Nanobody substitutions against a DUF2442 domain-containing protein

A lone tyrosine on a loop marks this site on a DUF2442 domain-containing protein from the PVC group. Around it lie an acidic strand, a short helix, the N-terminus and a histidine-bearing loop. All structures here are computed, and the effects of sequence changes are inferred from those models rather than measured.

Target sequence: MDKLHDIEAVSFEGDCMRLVVDGTEHVFALQGISIRLLHASPEQRTNYEVSPSGYGIHWPAIDEDLSIDALLGVHHDLPRRASRATDPAR

Starting nanobody sequence: EVQLVESGGGLVQAGESLRLSCAASGSTSDMYFVGWYRQPPGKQREGVAAIVNGEKEIYAESVKGRFAISKANAKNTVYLQMNSLRPEDTAVYYCKVYVGIHAYWGQGTQVTVSS

Computed backbone of the complex, before any changes:
Amino acid sequence: MDKLHDIEAVSFEGDCMRLVVDGTEHVFALQGISIRLLHASPEQRTNYEVSPSGYGIHWPAIDEDLSIDALLGVHHDLPRRASRATDPAR
Amino acid sequence: EVQLVESGGGLVQAGESLRLSCAASGSTSDMYFVGWYRQPPGKQREGVAAIVNGEKEIYAESVKGRFAISKANAKNTVYLQMNSLRPEDTAVYYCKVYVGIHAYWGQGTQVTVSS
Repeated sequence: MDKLHDIEAVSFEGDCMRLVVDGTEHVFALQGISIRLLHASPEQRTNYEVSPSGYGIHWPAIDEDLSIDALLGVHHDLPRRASRATDPAR
Repeated sequence: EVQLVESGGGLVQAGESLRLSCAASGSTSDMYFVGWYRQPPGKQREGVAAIVNGEKEIYAESVKGRFAISKANAKNTVYLQMNSLRPEDTAVYYCKVYVGIHAYWGQGTQVTVSS
């Protein structure tokens, strides 16, 4: 499967999810992202599958599936991301 | 909410072709990923092909050169052309989309390839 992202780490602390995507760390509050992950047990949270392309992460035990591009606010047709801001740069 | 309806499955002989369709309706803006998955008998669901951002096509190695994914303009319909079918392609085929962060699945369509 052709590669879109390299997912290097997935971890949880409290009500936050930490991802390392393409060498960059991101932290997300679960309340705004996934109620299923927010209420999941530690065992359910660690039972995940990263898609071969890296487009999504699937948690089979809680039937949750999240898009990496949507979490990061990135579109693959964008040539660059020069700086982090409220408005995406193209 | 998005609704997905697959069609085009059936029983065919090895070497034949089928074309699957997936029609999406509802809140279909921001469909950044549209793809096909399959679940062979007694196995886990696996990825087959996808279009990312309406432009980049990705394929599983086992189907490259035999299957082709396409999308009809802004009709919210995605197709999977399956050529040179093999018995190991026998599976329930599912359409999957991401609208924003969340994924939606169709009900599945059965493809059976006899030798």

Numbering is sequential along each chain, without an antibody scheme. The tyrosine is target Y55, and binder F33, V52 and Y98 start out against it. Each variant is made from and compared with the parent, the best design up to that point.

1. True or false: A103E would boost the binder's predicted affinity. Prediction: false; affinity goes down. In the parent, this CDR3 alanine rests against target D65, on the acidic strand. With glutamate, the model finds no dependable binding arrangement. A longer, negative side chain probably crowds the aspartate and may also repel it.

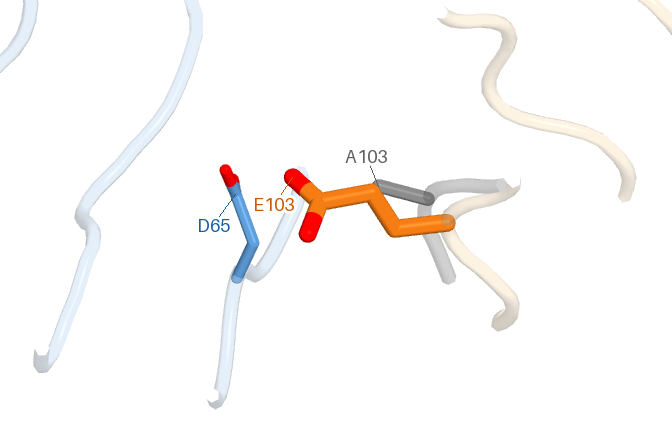
A103E beside target D65, laid onto the parent's pose, with the old side chain gray, the new one orange and target residues blue. Throughout, dashed lines are the polar contacts of just the one model drawn; a bond that most other predictions lack is treated as absent in the text.

2. Do F33W and A103V together make the binder bind better in the model? Prediction: no, it binds worse. The parent's F33, in CDR1, lies against target Y55, and its A103 against target D65. The variant's placement is uncertain. Both substitutions add bulk at existing contacts, so crowding is plausible at either.

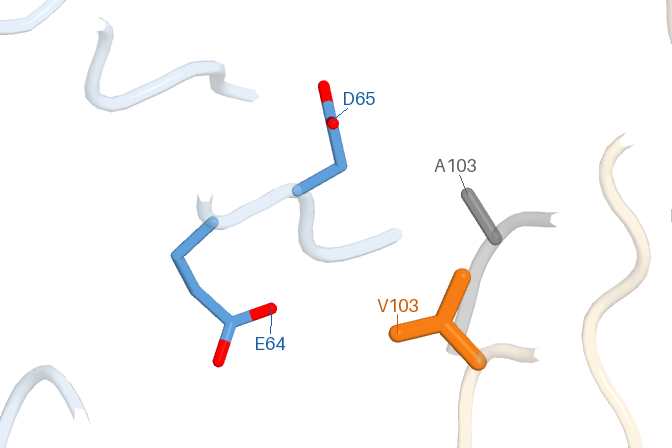
A103V with target E64 and D65.

3. Is predicted binding preserved with F33Y, N53S and I58L? Prediction: preserved and improved. Binder Y33 keeps the ring contact with target Y55. In CDR2, N53 only grazes target H76 and D77, whereas serine hydrogen-bonds to the H76 backbone and meets L78. Binder L58 retains isoleucine's contact with target D2 but loses M1. The short serine's new bond may explain the gain, though no substitution is tested alone. All three carry forward.

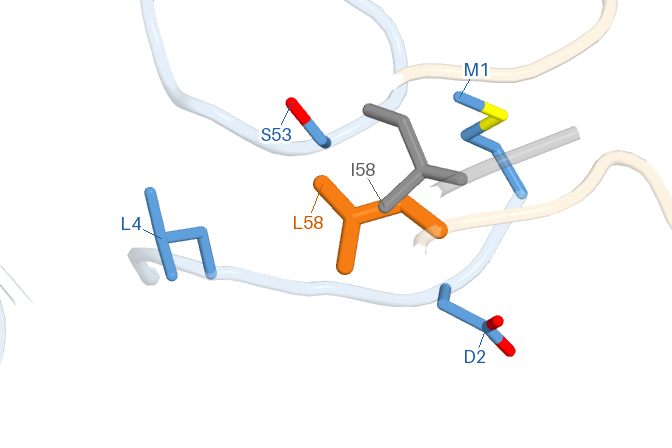
I58L with target M1, D2, L4 and S53.

4. Determine whether predicted binding rises after A50S, G100S and I101R. Prediction: no, it falls sharply. The parent's A50 merely brushes target M1, and its G100 brushes S67 and A70. Binder I101, in CDR3, nestles among target I33, L66, A70 and L71, while its backbone bonds to that of S67. No reliable complex emerges for the variant. Putting charged arginine in that hydrophobic patch is the likeliest cause, although the serines could contribute.

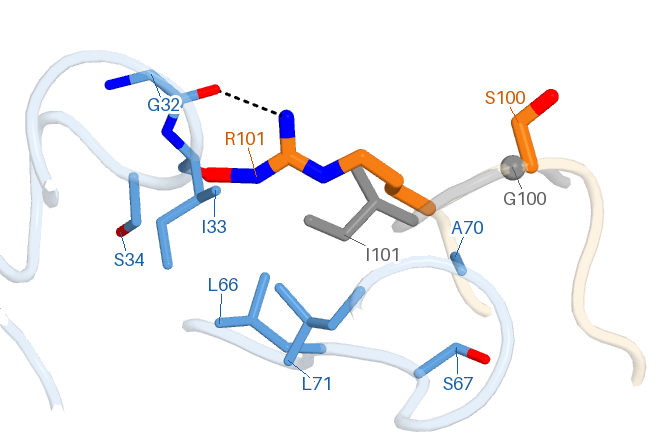
I101R and G100S with target I33, L66, S67, A70 and L71.

5. Do S53A, K56D and G100L leave predicted binding unchanged? Prediction: no, binding goes down steeply. Alanine lacks the hydroxyl with which binder S53 can bond to the target H76 backbone. Aspartate replaces the long CDR2 lysine lying along target L4, and leucine adds bulk where glycine skims target S67 and A70. The model cannot place this variant with confidence, and any of the three could be responsible.

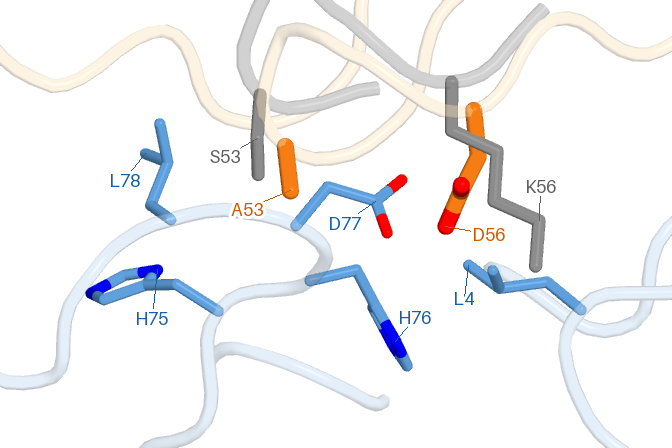
K56D and S53A, laid onto the parent's pose, with target L4, H76 and L78.

6. True or false: Y32E, Y59F and Y98G would boost predicted affinity. Prediction: false; affinity drops a long way. In the parent, Y32 touches target H75, and Y59 bonds through its backbone to target D2. Binder Y98, in CDR3, spans target Y55, D65, L66 and S67 and hydrogen-bonds to D65. The variant has no trustworthy pose. Phenylalanine could keep backbone bonds, so suspicion falls more on the lost rings, especially the well-connected Y98.

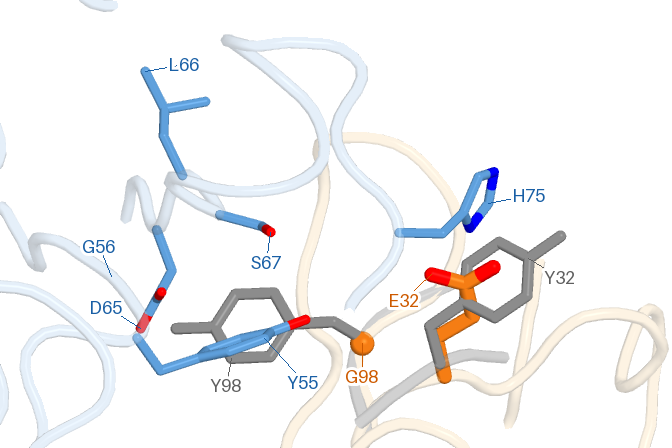
Y98G and Y32E with target Y55, D65, L66, S67 and H75.

7. Do E55H, E57F and Y98M improve modelled binding? Prediction: no, it is much worse. In the parent's CDR2, E55 sits against target D77, and E57 hardly reaches D2. Methionine at binder position 98 offers neither the flat ring that meets target Y55 nor a hydroxyl for D65. That may be why no convincing complex forms, but the CDR2 substitutions cannot be excluded.

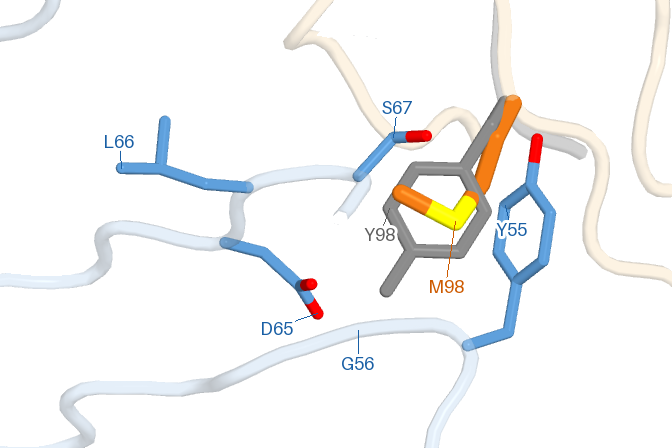
Y98M, laid onto the parent's pose, with target Y55, D65, L66 and S67.

8. Is predicted binding preserved with Y32T, K96R and I101Y? Prediction: no, it is reduced. Binder T32 trades contact with target H75 for a hydrogen bond to Y55, and R96 keeps lysine's salt bridge to target D65. Binder Y101 still meets target L66, A70 and L71, but loses I33 and the backbone bond to S67. Although binder S53 gains contact with target H76, binder Y98 lets go of target D65 and L66. The larger ring at 101 may be pushing CDR3 out of position.

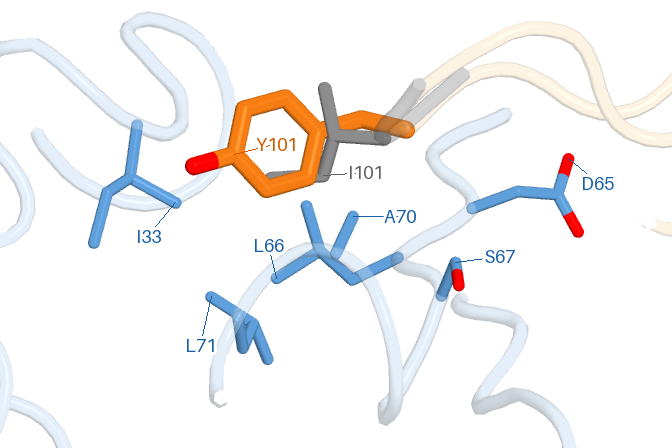
I101Y with target I33, L66, S67, A70 and L71.

9. Determine whether predicted binding rises after Y32R. Prediction: no, it stays about flat. The CDR1 tyrosine's contact with target H75 gives way to arginine's faint contacts with target Y55, D69 and A70. This suggests that the tyrosine contributes little, or that the new contacts offset its loss. The parent keeps Y32.

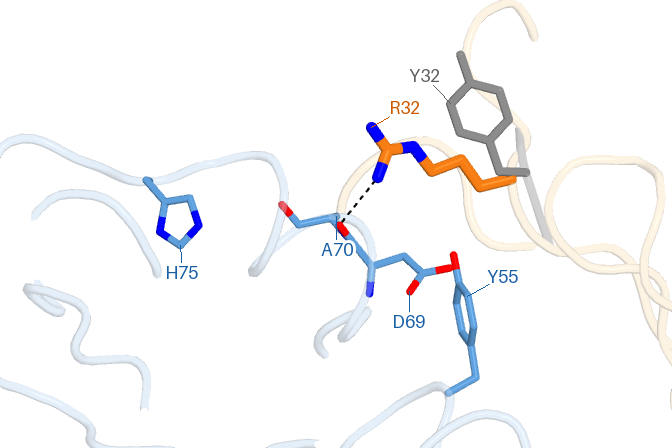
Y32R with target Y55, D69, A70 and H75.

10. Do E55V and L58K leave predicted binding unchanged? Prediction: no, binding goes down heavily. The parent's E55 contacts target D77, and its L58 contacts D2. Shedding a negative charge and adding a positive one might seem to suit those aspartates, yet the model settles on no clear pose. The contacts do not explain this loss.

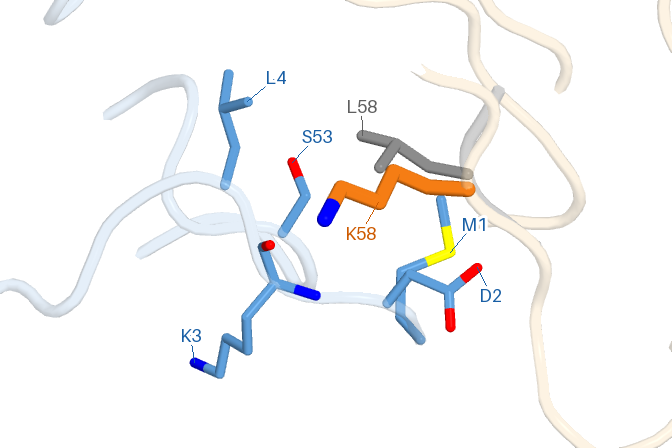
L58K, laid onto the parent's pose, with target M1, D2 and L4.

11. True or false: A50Y and Y59W would boost predicted affinity. Prediction: false; affinity falls greatly. Both CDR2 positions face the target's N-terminus, with A50 just reaching M1 and the Y59 backbone bonded to D2. The variant cannot be positioned reliably. A slight contact need not mean spare room, and either larger ring may disturb that backbone pairing.

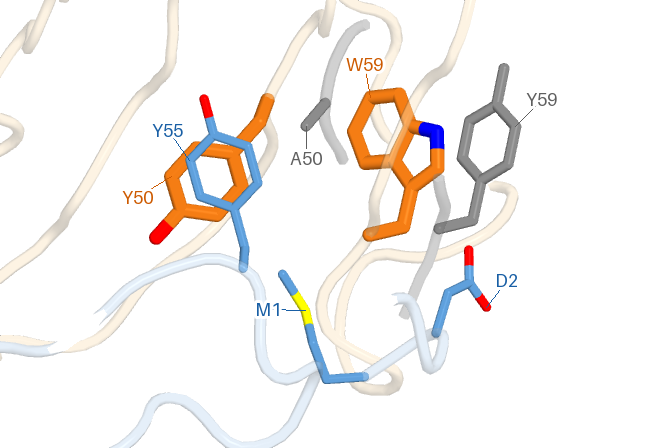
Y59W and A50Y with target M1, D2 and Y55.

12. Do L58D, Y59Q and K96R make the modelled binding stronger? Prediction: no, it is far weaker. Binder position 58 now puts a negative charge where leucine touched target D2, right beside the backbone bonds from position 59. The resulting pose is doubtful. Since R96 keeps the salt bridge to target D65 in variant 8, the CDR2 pair is the likelier cause.

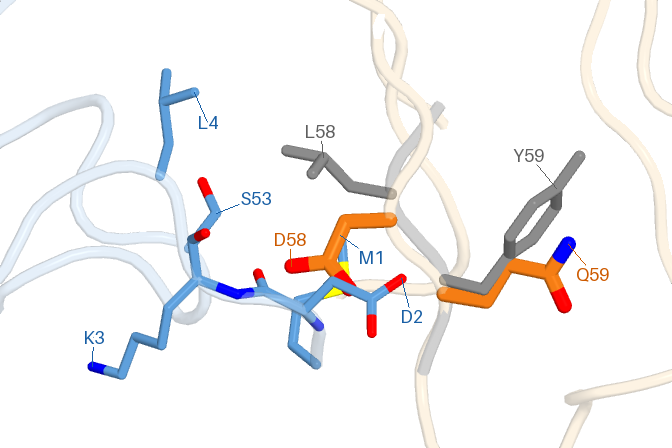
L58D and Y59Q, laid onto the parent's pose, with target M1, D2 and L4.

13. Is predicted binding preserved with S53N, K56E and Y98W? Prediction: no, it is greatly reduced. Binder position 53 returns to the asparagine that only grazed target H76. Glutamate reverses the charge of the lysine beside target L4, and tryptophan enlarges the ring fitted between target Y55 and D65 while dropping its hydroxyl. No credible arrangement results, and the three effects cannot be separated.

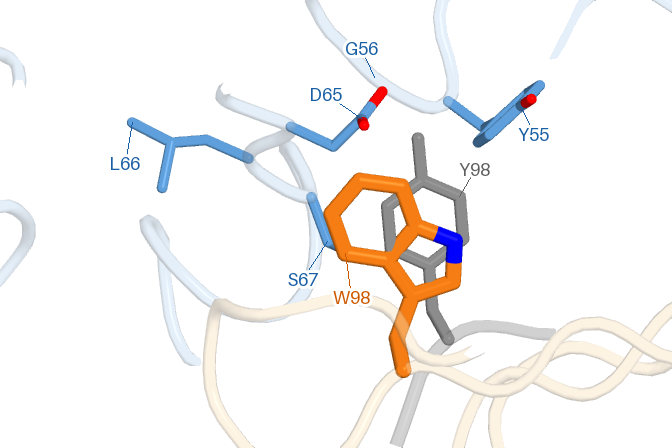
Y98W with target Y55, D65, L66 and S67.

14. Determine whether predicted binding rises after A103H. Prediction: no, it falls markedly. Alanine's contact with target D65 gives way to an unresolved pose. Histidine could in principle pair with an aspartate, but it joins glutamate in faring poorly here. Limited space is a better common explanation than charge.

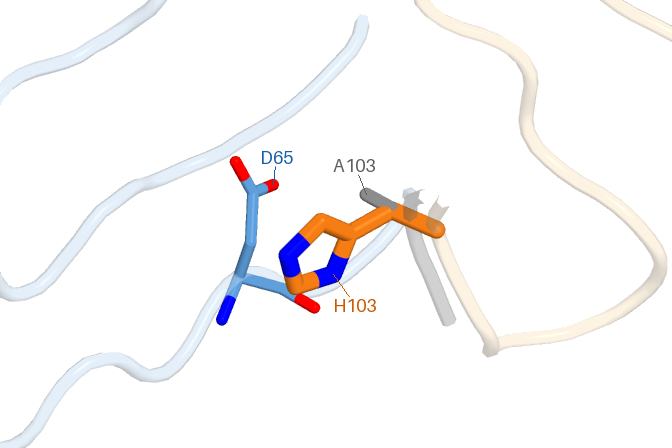
A103H beside target D65.

15. Do M31I and Y32W leave predicted binding unchanged? Prediction: no, binding goes up greatly. Binder position 31 has no consistent target contact either way. Binder W32 keeps tyrosine's contact with target H75, extends across D69, A70 and G73, and adds a backbone hydrogen bond to Y55. In CDR2, S53 gains bonds to target H75 and the H76 backbone, and G54 pairs its backbone with that of target L78. The broad indole probably bridges helix and loop, though M31I may help indirectly. Both carry forward.

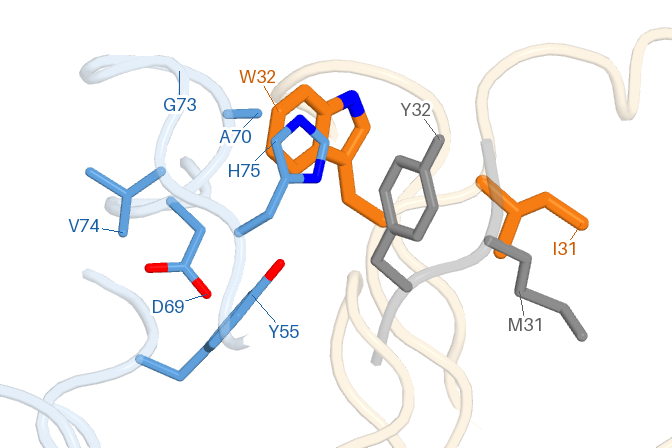
Y32W and M31I with target Y55, D69, A70, G73 and H75.

16. True or false: E55G would boost predicted affinity. Prediction: true, affinity goes up. The parent's glutamate now leans on target L78, while glycine only skims H76 and L78, so added contact is not the explanation. Glycine may ease the CDR2 turn or relieve repulsion from target D77. Histidine and valine also remove the charge, but their accompanying substitutions prevent a clean comparison. E55G carries forward.

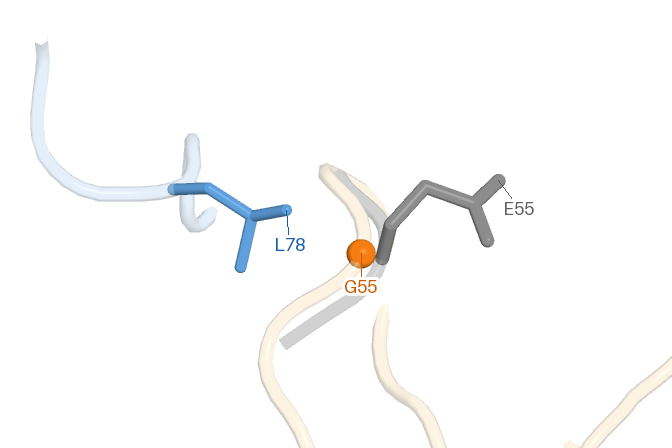
E55G beside target L78.

17. Do Y33E, G54K and A103K make the binder bind better in the model? Prediction: no, it binds far worse. Glutamate removes the binder ring lying against target Y55. One lysine replaces a glycine at the fringe of target H76, D77 and L78, and the other replaces the alanine against D65. The model offers no secure placement. Lost ring contact and crowding may outweigh any attraction to the aspartates.

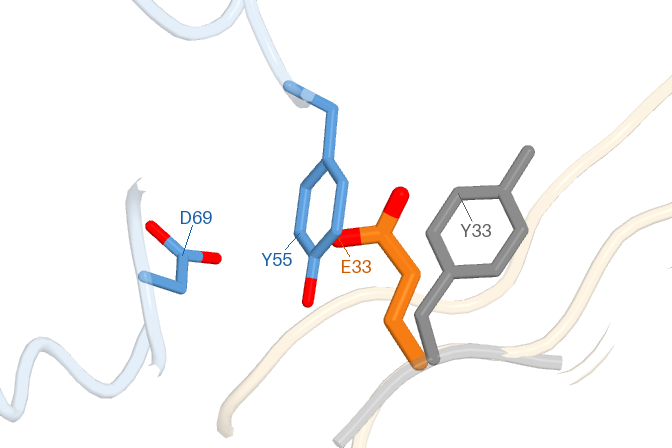
Y33E, laid onto the parent's pose, with target Y55 and D69.

The best design is variant 16, which carries M31I, Y32W, F33Y, N53S, E55G and I58L. Its modelled interface is confident, and it is predicted to bind far better than the starting nanobody.

Final sequence: EVQLVESGGGLVQAGESLRLSCAASGSTSDIWYVGWYRQPPGKQREGVAAIVSGGKELYAESVKGRFAISKANAKNTVYLQMNSLRPEDTAVYYCKVYVGIHAYWGQGTQVTVSS

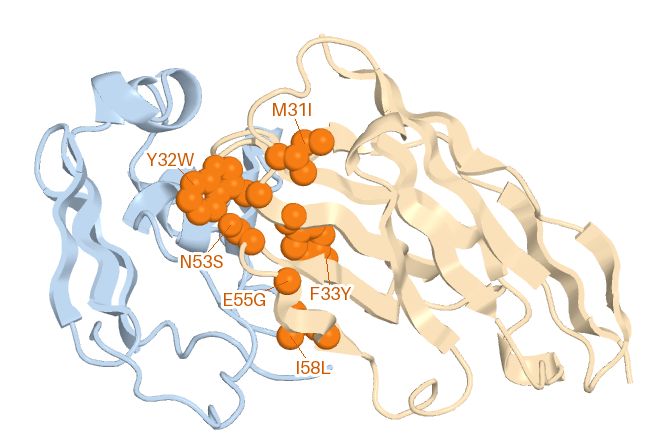
The whole final complex, with the target pale blue, the binder pale orange and side chains that differ from the start as orange spheres.

The predictions favor aromatic binder residues around target Y55: tyrosine at 33, tyrosine at 98 reaching to target D65, and tryptophan at 32 spanning the target's helix and H75. In CDR3, they favor isoleucine at 101 for the hydrophobic patch, a positive residue at 96 and a small alanine at 103 beside target D65. Binder H102 adds a hydrogen bond to target E64.

In CDR2, the models favor small residues near the target's histidine loop, with serine at 53 and glycine at 55. Binder V52 meets target Y55 and H76, K56 and L58 cover target L4, and the Y59 backbone and framework K64 hold target D2.

The predictions argue most directly against enlarging binder position 103. On weaker evidence from combined substitutions, they also discourage replacing Y98, putting charge or a large ring at 101, placing acids at 33, 56 or 58, and adding bulk at 50 or 59.